User: I want to understand what makes a binder better against one particular protein. What is the target, and what is the starting binder?

Expert: The target is a BRK domain-containing protein from Cyanophyceae, the cyanobacteria, and the chain used here may be only one domain of it. The starting binder is a nanobody, a single antibody domain that makes contact mainly through its three CDR loops. No binder discussed here has been made or tested: the structures are computed, and so is every effect on binding.

User: Here are both sequences, and I'll number residues sequentially along each chain.
Target: MTVVSIGVQGAYTWESYETNLQKLKDWLEQHPEYEVVGPPRRLFYNSPMTPESIKMSEVQIAIALNFPQSPLM
Starting nanobody: QVQLQESGGGLVQAGGSLRLSCAASGRTDSIKTMGWFRKAPGKEREFVAAIIYLLDSIYYADSVKGRFAFSRDNAKNTVYLQMNSLKPEDTAVYYCVAAERGSLRFRLPGFYDYWGQGTQVTVSS

The predicted pose of the binder on its target:
Amino acid sequence: MTVVSIGVQGAYTWESYETNLQKLKDWLEQHPEYEVVGPPRRLFYNSPMTPESIKMSEVQIAIALNFPQSPLM
Amino acid sequence: QVQLQESGGGLVQAGGSLRLSCAASGRTDSIKTMGWFRKAPGKEREFVAAIIYLLDSIYYADSVKGRFAFSRDNAKNTVYLQMNSLKPEDTAVYYCVAAERGSLRFRLPGFYDYWGQGTQVTVSS
């Protein structure tokens, strides 16, 4: 499974998720050869007890390269 | 296998509002992108707005941002385009469009598999 992803440091807030998800969408807009094949996902790497400043997470979108020559000519 | 029917067009004065509707029928579960294009006389078809369903992301042409709002009603397989603060340059035939893929190539007319018949929007000054 191919993904585009961004690593995130800091608290697991909705605002952080939305900000970084938008960065991925902006990146995908510059790479229109990719098709989105799954919904965005968030991965949490640390326990709730980890200090906020060093918490790590990741935002991902599953992608595929489905049409290098055909889609729009 | 998918049919799109637009409605809600008409004549309106500049500054006014209209709401366009597009009902999808047929095999609608295969649709991953829906949107709107418009064609004014003497111009090429122009992207207006689209949603990529898997991203739940709505995109707008710069010329309509802040004035038009795209929405959908999944229970009725219907999408809407609320058009506010209309200008004479918004005058066009508006087409509902749909595609079976979710790509960021949605600004290009050739991306779409299905086109409605169009509904006329006329904005008088």
């Amino acid at each position: 499974m191919t993904v585009v992803s961004i690593g995130v440091q800091g608290a697991y807030t909705w605002e952080s998720y939305e900000t970084n998800l938008q960065k991925l969408k902006d990146w995908l807009e510059q790479h229109p050869e990719y098709e989105v094949v799954g919904p965005p996902r968030r991965l949490f790497y640390n326990s709730p007890m980890t200090p906020e400043s060093i918490k790590m997470s990741e935002v991902q979108i599953a992608i595929a390269l489905n049409f290098p020559q055909s889609p729009l000519m | 296998q998918v049919q799109l029917q637009e409605s809600g067009g008409g004549l309106v004065q500049a500054g006014g509002s209209l709401r366009l509707s597009c009902a999808a029928s047929g095999r609608t579960d295969s649709i991953k992108t829906m949107g709107w294009f418009r064609k004014a006389p003497g111009k090429e078809r122009e992207f207006v707005a689209a949603i990529i369903y898997l991203l739940d992301s709505i995109y707008y042409a710069d010329s309509v941002k802040g004035r038009f709002a795209f929405s959908r009603d999944n229970a009725k397989n219907t999408v809407y385009l609320q058009m506010n603060s209309l200008k004479p340059e918004d005058t066009a035939v508006y087409y509902c469009v749909a595609a079976e893929r979710g790509s960021l190539r949605f600004r290009l007319p050739g991306f779409y598999d299905y086109w409605g018949q169009g509904t006329q929007v006329t904005v008088s000054s």
Where on the target does the nanobody sit?

Expert: In the model, it sits on a loop running from target Pro32 to Pro40, along with Lys25, Leu28 and Glu29 on a neighbouring helix and Ile61 on a strand. The surface is mixed: greasy around Val36, Val37 and the prolines, charged at Lys25, Glu29, Glu33 and Glu35. From CDR2, binder Leu54 rests against Val36, Val37 and Gly38, Leu55 reaches Lys25, Val36, Pro40 and Ile61, and Ser57 hydrogen-bonds to Lys25. From CDR3, Gly102 pairs backbone to backbone with Val36, Leu104 covers Leu28 and Glu29, Arg105 hydrogen-bonds to the backbone of Pro32, and Arg107 forms a salt bridge with Glu29. Lys32 in CDR1 forms another with Glu35.

User: Start with L54I/G102Y, which changes one residue in CDR2 and one in CDR3. Would it be a gain or a loss for binding to the target?

Expert: A loss, by prediction, so the starting design remains the running best. Leu54 lies on the greasy Val36-Val37-Gly38 stretch, and Gly102 offers only its backbone to Val36. With both substitutions in place the model settles on no reliable placement, so there are no new contacts to read. One possible reason is bulk, since tyrosine puts a large ring where glycine had no side chain, but the two changes came together and neither can be blamed alone.

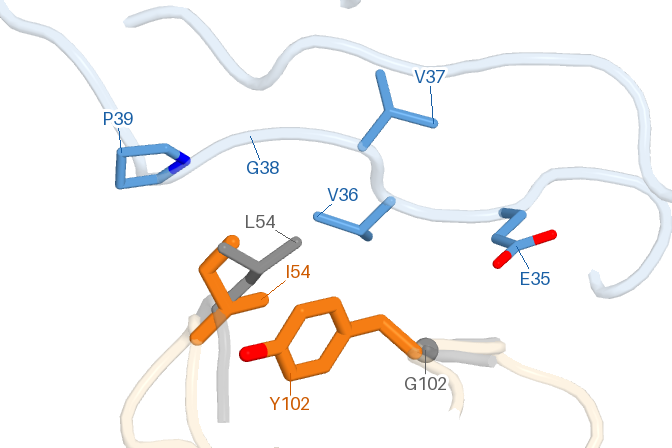
L54I/G102Y, with the old side chains in gray, the new ones in orange and target residues Glu35, Val36, Val37, Gly38 and Pro39 in blue. The close-ups each come from a single predicted structure, whose polar contacts are dashed; only those that persist from model to model count as bonds in the text.

User: Next is I52L, also in CDR2. Can this variant out-bind the running best?

Expert: No, the prediction is a tie, and the running best stays as it was. Ile52 has no steady contact with the target, and Leu52 manages only a faint touch on target Val36. The two side chains are equally greasy and equal in size, so a small effect at the edge of the interface is unsurprising.

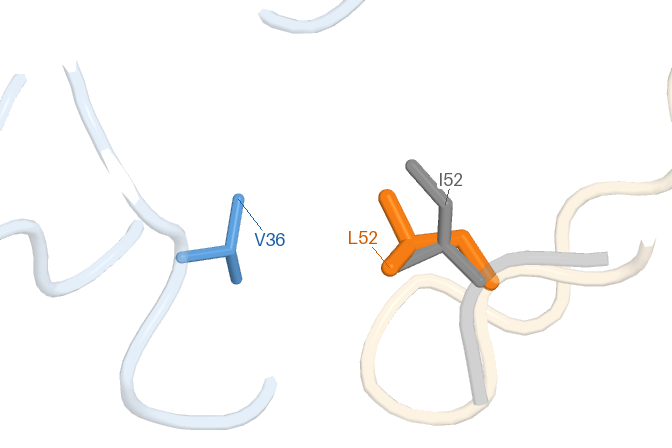
I52L, drawn with target residue Val36.

User: Now keep I52L and add a charge in CDR3: I52L/G102E. Is this variant a poorer binder of the target than the running best?

Expert: No, it is predicted to be a better binder, and it becomes the running best. Glu102 keeps the backbone pairing with target Val36 and adds a side chain that lies against that same valine. Leu52 has no steady contact here, and the salt bridge between binder Lys32 and target Glu35 disappears. Because I52L alone changed little, the gain probably depends on G102E, perhaps through the extra contact with Val36. G102E was not tried by itself, though, so that remains an inference.

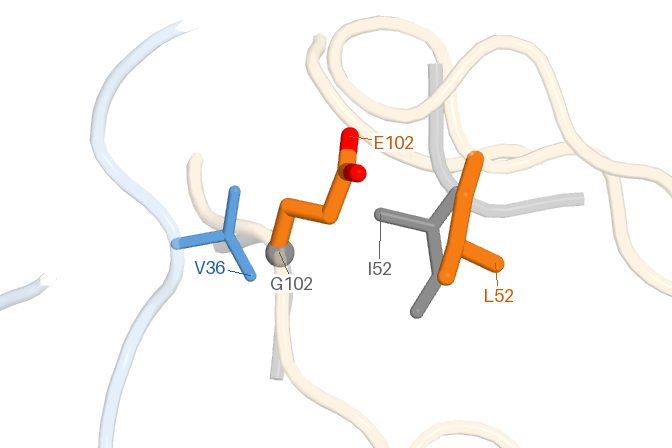
I52L/G102E, drawn with target residue Val36.

User: On that background, take S57F at the end of CDR2. Is it expected to be affinity-enhancing or affinity-reducing?

Expert: Expected to be reducing, so it is not carried forward. Ser57 hydrogen-bonds to target Lys25. Phe57 loses that bond and only grazes Gln22 and Lys25, while a contact between binder Leu108 and target Leu72 goes too. The likely reason is polarity: phenylalanine's side chain has no polar group to offer the lysine.

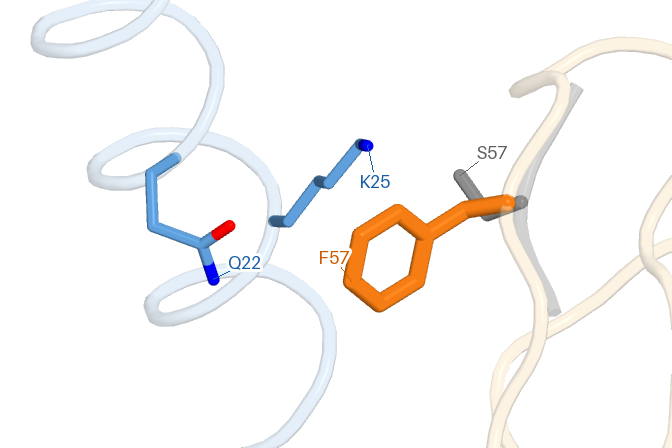
S57F, drawn with target residues Gln22 and Lys25.

User: Back to position 54, this time with an aromatic ring: L54F. If it were adopted, would it be worth keeping for binding purposes?

Expert: Yes, binding is predicted to improve with it, and it joins the running best. Leu54 covers target Val36, Val37 and Gly38; Phe54 covers all three and extends to Pro39. A larger, still greasy side chain plausibly suits this stretch by burying more of it.

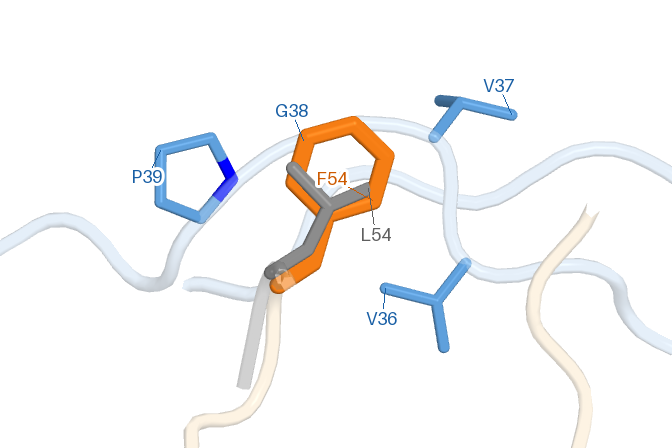
L54F, drawn with target residues Val36, Val37, Gly38 and Pro39.

User: Then L55A/R105F, which shortens a CDR2 side chain and swaps a charged CDR3 residue for an aromatic one. Would that be a gain or a loss?

Expert: A large loss, according to the prediction, and the running best is unchanged. Before the change, Leu55 reaches target Lys25, Val36, Pro40 and Ile61, and its backbone hydrogen-bonds to Lys25. Arg105 lies on Pro32 and its side chain hydrogen-bonds to that residue's backbone. Afterwards the model cannot place the binder dependably. Alanine offers far less greasy surface than leucine, and phenylalanine lacks arginine's charge and polarity; either could contribute, and this pair does not separate them.

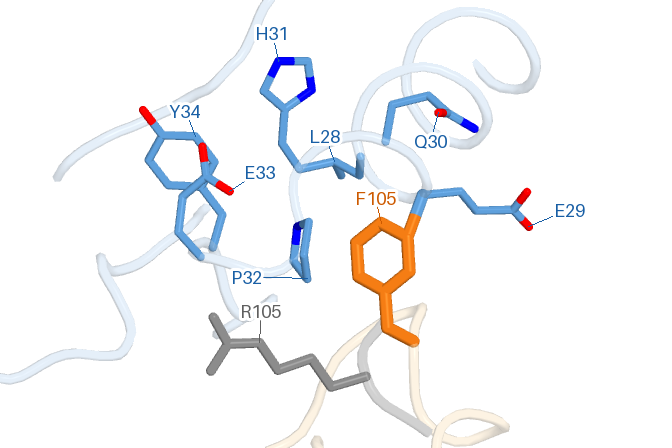
R105F from the L55A/R105F variant, drawn with target residues Leu28, Glu29, Gln30, His31, Pro32, Glu33 and Tyr34.

User: Another pair touches position 55: L55P/S103A. Can it out-bind the running best?

Expert: No, it is predicted to fall far short, and it is set aside. Leu55 has the same broad contacts as before, whereas Ser103 in CDR3 has only light ones with target Pro32, Tyr34 and Glu35. Once more no trustworthy arrangement emerges. Proline is smaller and more rigid than leucine, which may cost contact at position 55, but S103A came along with it, so the blame cannot be assigned.

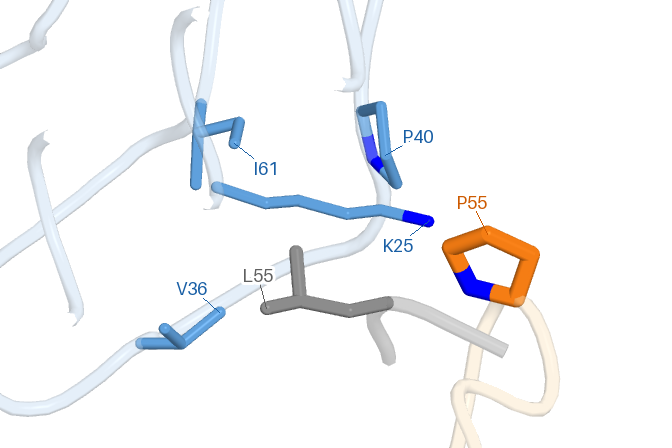
L55P from the L55P/S103A variant, laid onto the earlier design's pose, with target residues Lys25, Val36, Pro40 and Ile61.

User: What about F54Y, which simply adds a hydroxyl to the ring at position 54? Is this variant a poorer binder than the running best?

Expert: No, it is predicted to be an equivalent binder, so Phe54 stays. Tyr54 meets the same four target residues, Val36, Val37, Gly38 and Pro39. The aromatic ring is preserved, and the added hydroxyl brings no new contact, which fits a result that hardly moves.

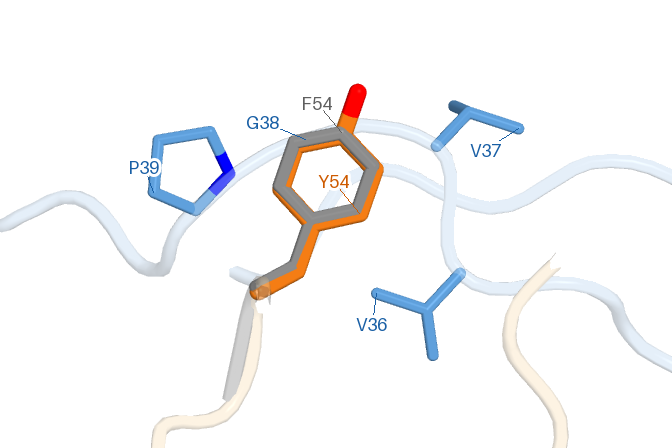
F54Y, drawn with target residues Val36, Val37, Gly38 and Pro39.

User: Now F54R/E102V: a charge arrives in CDR2 and another leaves CDR3. Affinity-enhancing or affinity-reducing?

Expert: Expected to be strongly reducing, so neither substitution is kept. Phe54 had been covering the valines, Gly38 and Pro39, and Glu102 had been against Val36 with its backbone pairing intact. The model finds no dependable pose for the double variant. Arginine puts a positive charge on a stretch where the residues Phe54 touched are all uncharged, a plausible penalty, but the loss of Glu102's charge could matter as well.

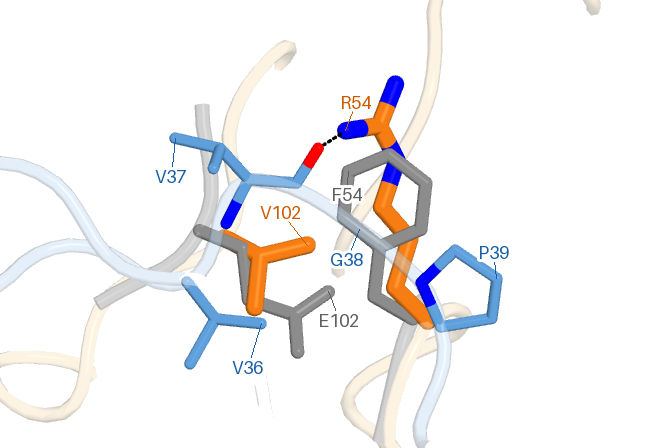
F54R/E102V, drawn with target residues Val36, Val37, Gly38 and Pro39.

User: Position 102 alone, then: E102R. If adopted, would it be worth keeping?

Expert: No, binding is predicted to decline sharply with it, and Glu102 remains. Glu102 combines a backbone pairing with side-chain contact on target Val36; for Arg102 the model gives no placement firm enough to compare. As a single substitution, this one does isolate the effect. Arginine is longer and carries the opposite charge, and either difference may be the cause.

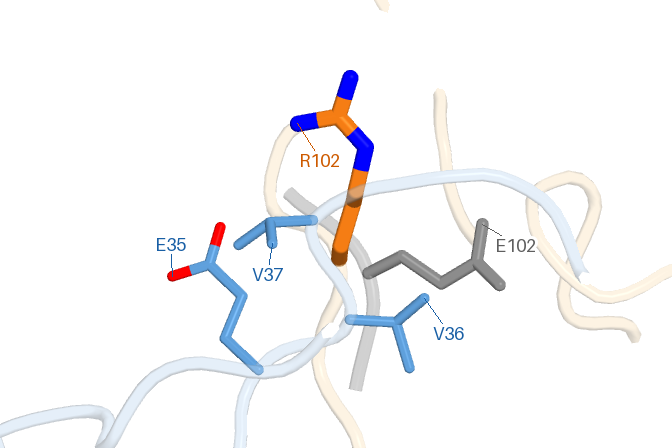
E102R, drawn with target residues Glu35, Val36 and Val37.

User: A gentler change at 102 comes with one next door: R101L/E102D. Gain or loss?

Expert: A large loss, as predicted, and the running best holds. Arg101 lies against target Glu35, its natural opposite in charge, and leucine gives that charge up. Asp102 stays negative but is shorter than glutamate. The variant has no reliable pose, so how much each change contributes is unknown.

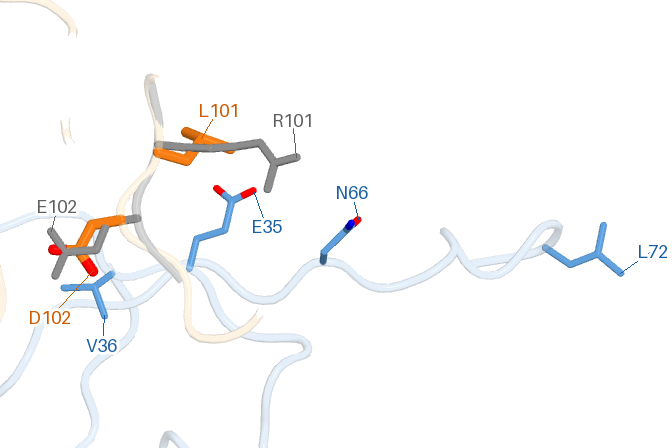
R101L/E102D, drawn with target residues Glu35, Val36, Asn66 and Leu72.

User: Position 54 again, with the largest aromatic side chain: F54W. Can it out-bind the running best?

Expert: No, it is predicted to fall far short, and Phe54 is retained. Tryptophan is greasy and aromatic too, yet the model no longer finds a dependable way to seat the binder on Val36, Val37, Gly38 and Pro39. Size is the likeliest explanation: the space that accepts phenylalanine or tyrosine may not admit a bulkier double ring.

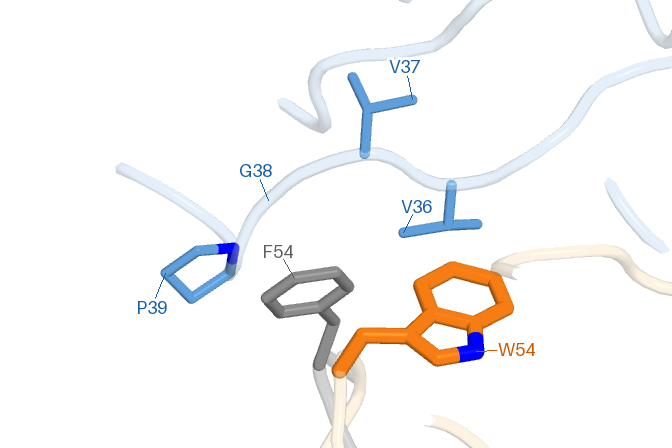
F54W laid onto the earlier design's pose, with target residues Val36, Val37, Gly38 and Pro39.

User: Let me separate out one earlier change and try R105F by itself. Is it a poorer binder than the running best?

Expert: Yes, a much poorer binder by prediction, so Arg105 stays. Phe105 still lies on target Pro32 and adds Glu33, but the side-chain hydrogen bond to Pro32's backbone is gone. The probable problem is swapping a polar side chain for a greasy one. R105F alone is therefore enough for a steep predicted drop, which leaves L55A's share in the earlier pair unknown.

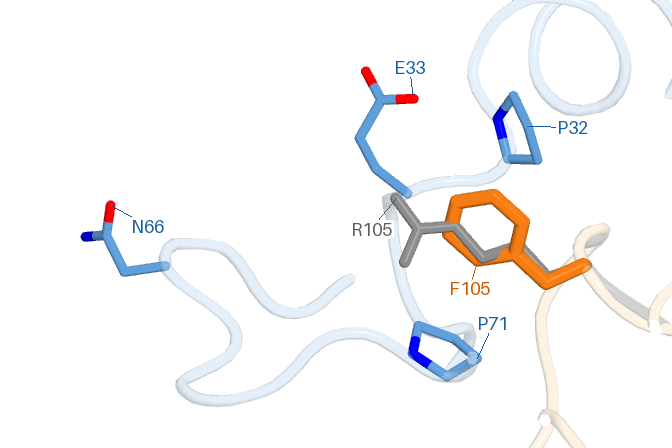
R105F, drawn with target residues Pro32, Glu33, Asn66 and Pro71.

User: Next door, L104F enlarges a greasy CDR3 residue. Is it expected to be affinity-enhancing or affinity-reducing?

Expert: Expected to be enhancing, and it is carried forward as the running best. Leu104 touches target Leu28, Glu29 and Pro32; Phe104 keeps all three and adds Lys25. Arg105 loses its hydrogen bond to the Pro32 backbone in the process, though it still rests on that proline. The larger aromatic surface plausibly more than pays for the lost bond.

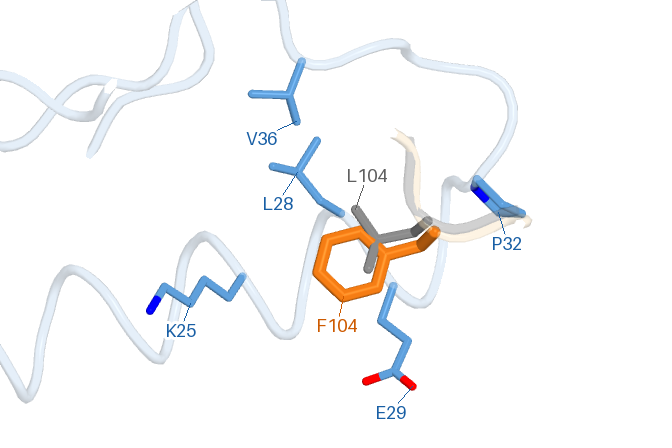
L104F, drawn with target residues Lys25, Leu28, Glu29, Pro32 and Val36.

User: With Phe104 in place, consider R105Q, which removes the charge but stays polar. Would it be worth keeping?

Expert: Not especially; binding is predicted to barely change, so Arg105 is left in place. Both side chains rest on target Pro32. Glutamine shares arginine's polarity but not its charge, which suggests that the charge itself matters little here.

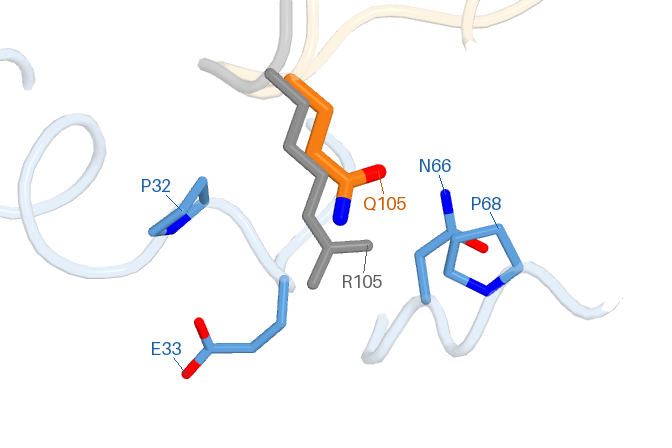
R105Q, drawn with target residues Pro32, Glu33, Asn66 and Pro68.

User: Then E102H/S103A, two neighbours in CDR3. A gain or a loss?

Expert: A large predicted loss, so both original residues stay. Yet His102 keeps the backbone pairing and the contact with target Val36. Ala103 still brushes Tyr34 and Glu35, trading Pro32 for Asn66, and Phe104 loses Lys25. Those shifts look too modest to explain so steep a fall. Losing glutamate's full negative charge may matter, but the pair doesn't isolate it.

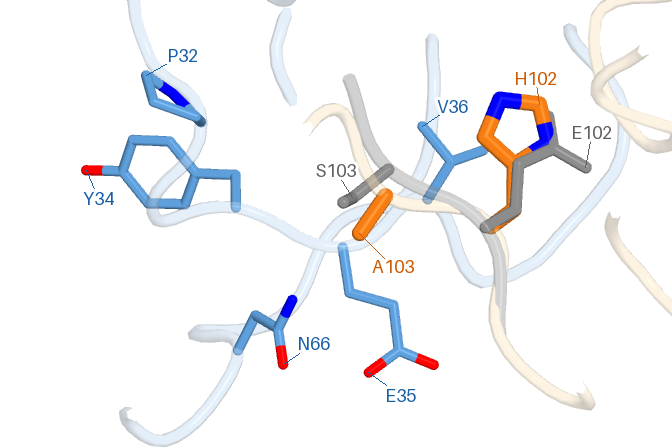
E102H/S103A, drawn with target residues Pro32, Tyr34, Glu35, Val36 and Asn66.

User: And L55Y, an aromatic ring at position 55? Can it out-bind the running best?

Expert: No, it is predicted to fall far short, and Leu55 stays. The contacts don't really explain why: Tyr55 meets the same Lys25, Val36, Pro40 and Ile61, and Arg105 even regains its hydrogen bond to Pro32's backbone, though Phe104 loses its touch on Pro32. Tyrosine is bulkier and more polar than leucine, so it may suit this greasy spot less well, but that is only a tentative reading.

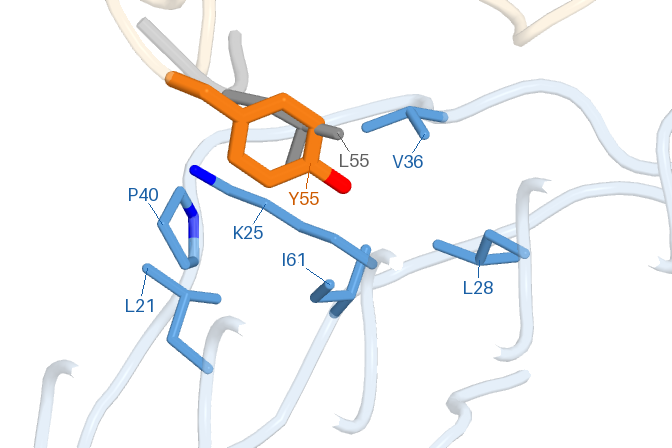
L55Y, drawn with target residues Leu21, Lys25, Leu28, Val36, Pro40 and Ile61.

User: So which design comes out best overall?

Expert: The one that took up L104F. It carries four substitutions relative to the start, I52L, L54F, G102E and L104F, and is predicted to bind far better than the starting nanobody.
Final design: QVQLQESGGGLVQAGGSLRLSCAASGRTDSIKTMGWFRKAPGKEREFVAAILYFLDSIYYADSVKGRFAFSRDNAKNTVYLQMNSLKPEDTAVYYCVAAERESFRFRLPGFYDYWGQGTQVTVSS

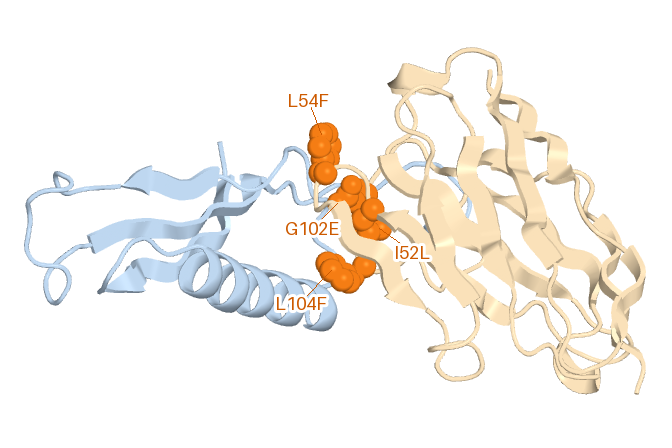
The whole final complex, with the target in pale blue, the binder in pale orange and the side chains that differ from the start as orange spheres.

User: What, then, does this target want from a binder?

Expert: The predictions favor greasy surface in the right sizes, framed by a few polar and charged contacts.

In CDR2, position 54 calls for a single aromatic ring over Val36, Val37, Gly38 and Pro39. Phenylalanine beats leucine and tyrosine matches it, while tryptophan is best avoided; arginine also fared badly, though only alongside another change. Position 55 favors leucine, reaching Lys25, Val36, Pro40 and Ile61. Tyrosine there is predicted to be costly, and alanine and proline appeared only in failing pairs. Position 57 wants a small polar residue, serine, for Lys25, not phenylalanine.

In CDR3, position 102 favors glutamate beside Val36. Arginine is clearly disfavored, while tyrosine, valine, aspartate and histidine all did poorly in company, so their own effects are unsettled. Position 104 favors phenylalanine across Lys25, Leu28, Glu29 and Pro32. Position 105, over Pro32, wants a polar side chain: arginine and glutamine serve equally, and phenylalanine is to be avoided.

Two arginines are sensible to keep on weaker evidence. Arg101 faces Glu35 and was changed only as part of a pair; Arg107 forms a salt bridge with Glu29 and was never varied. Position 52 seems to matter little.

The broader lesson is that matching contacts do not guarantee matching binding. L55Y kept every contact at its own position and was still predicted to be far worse, so size and polarity deserve as much attention as the list of residues touched.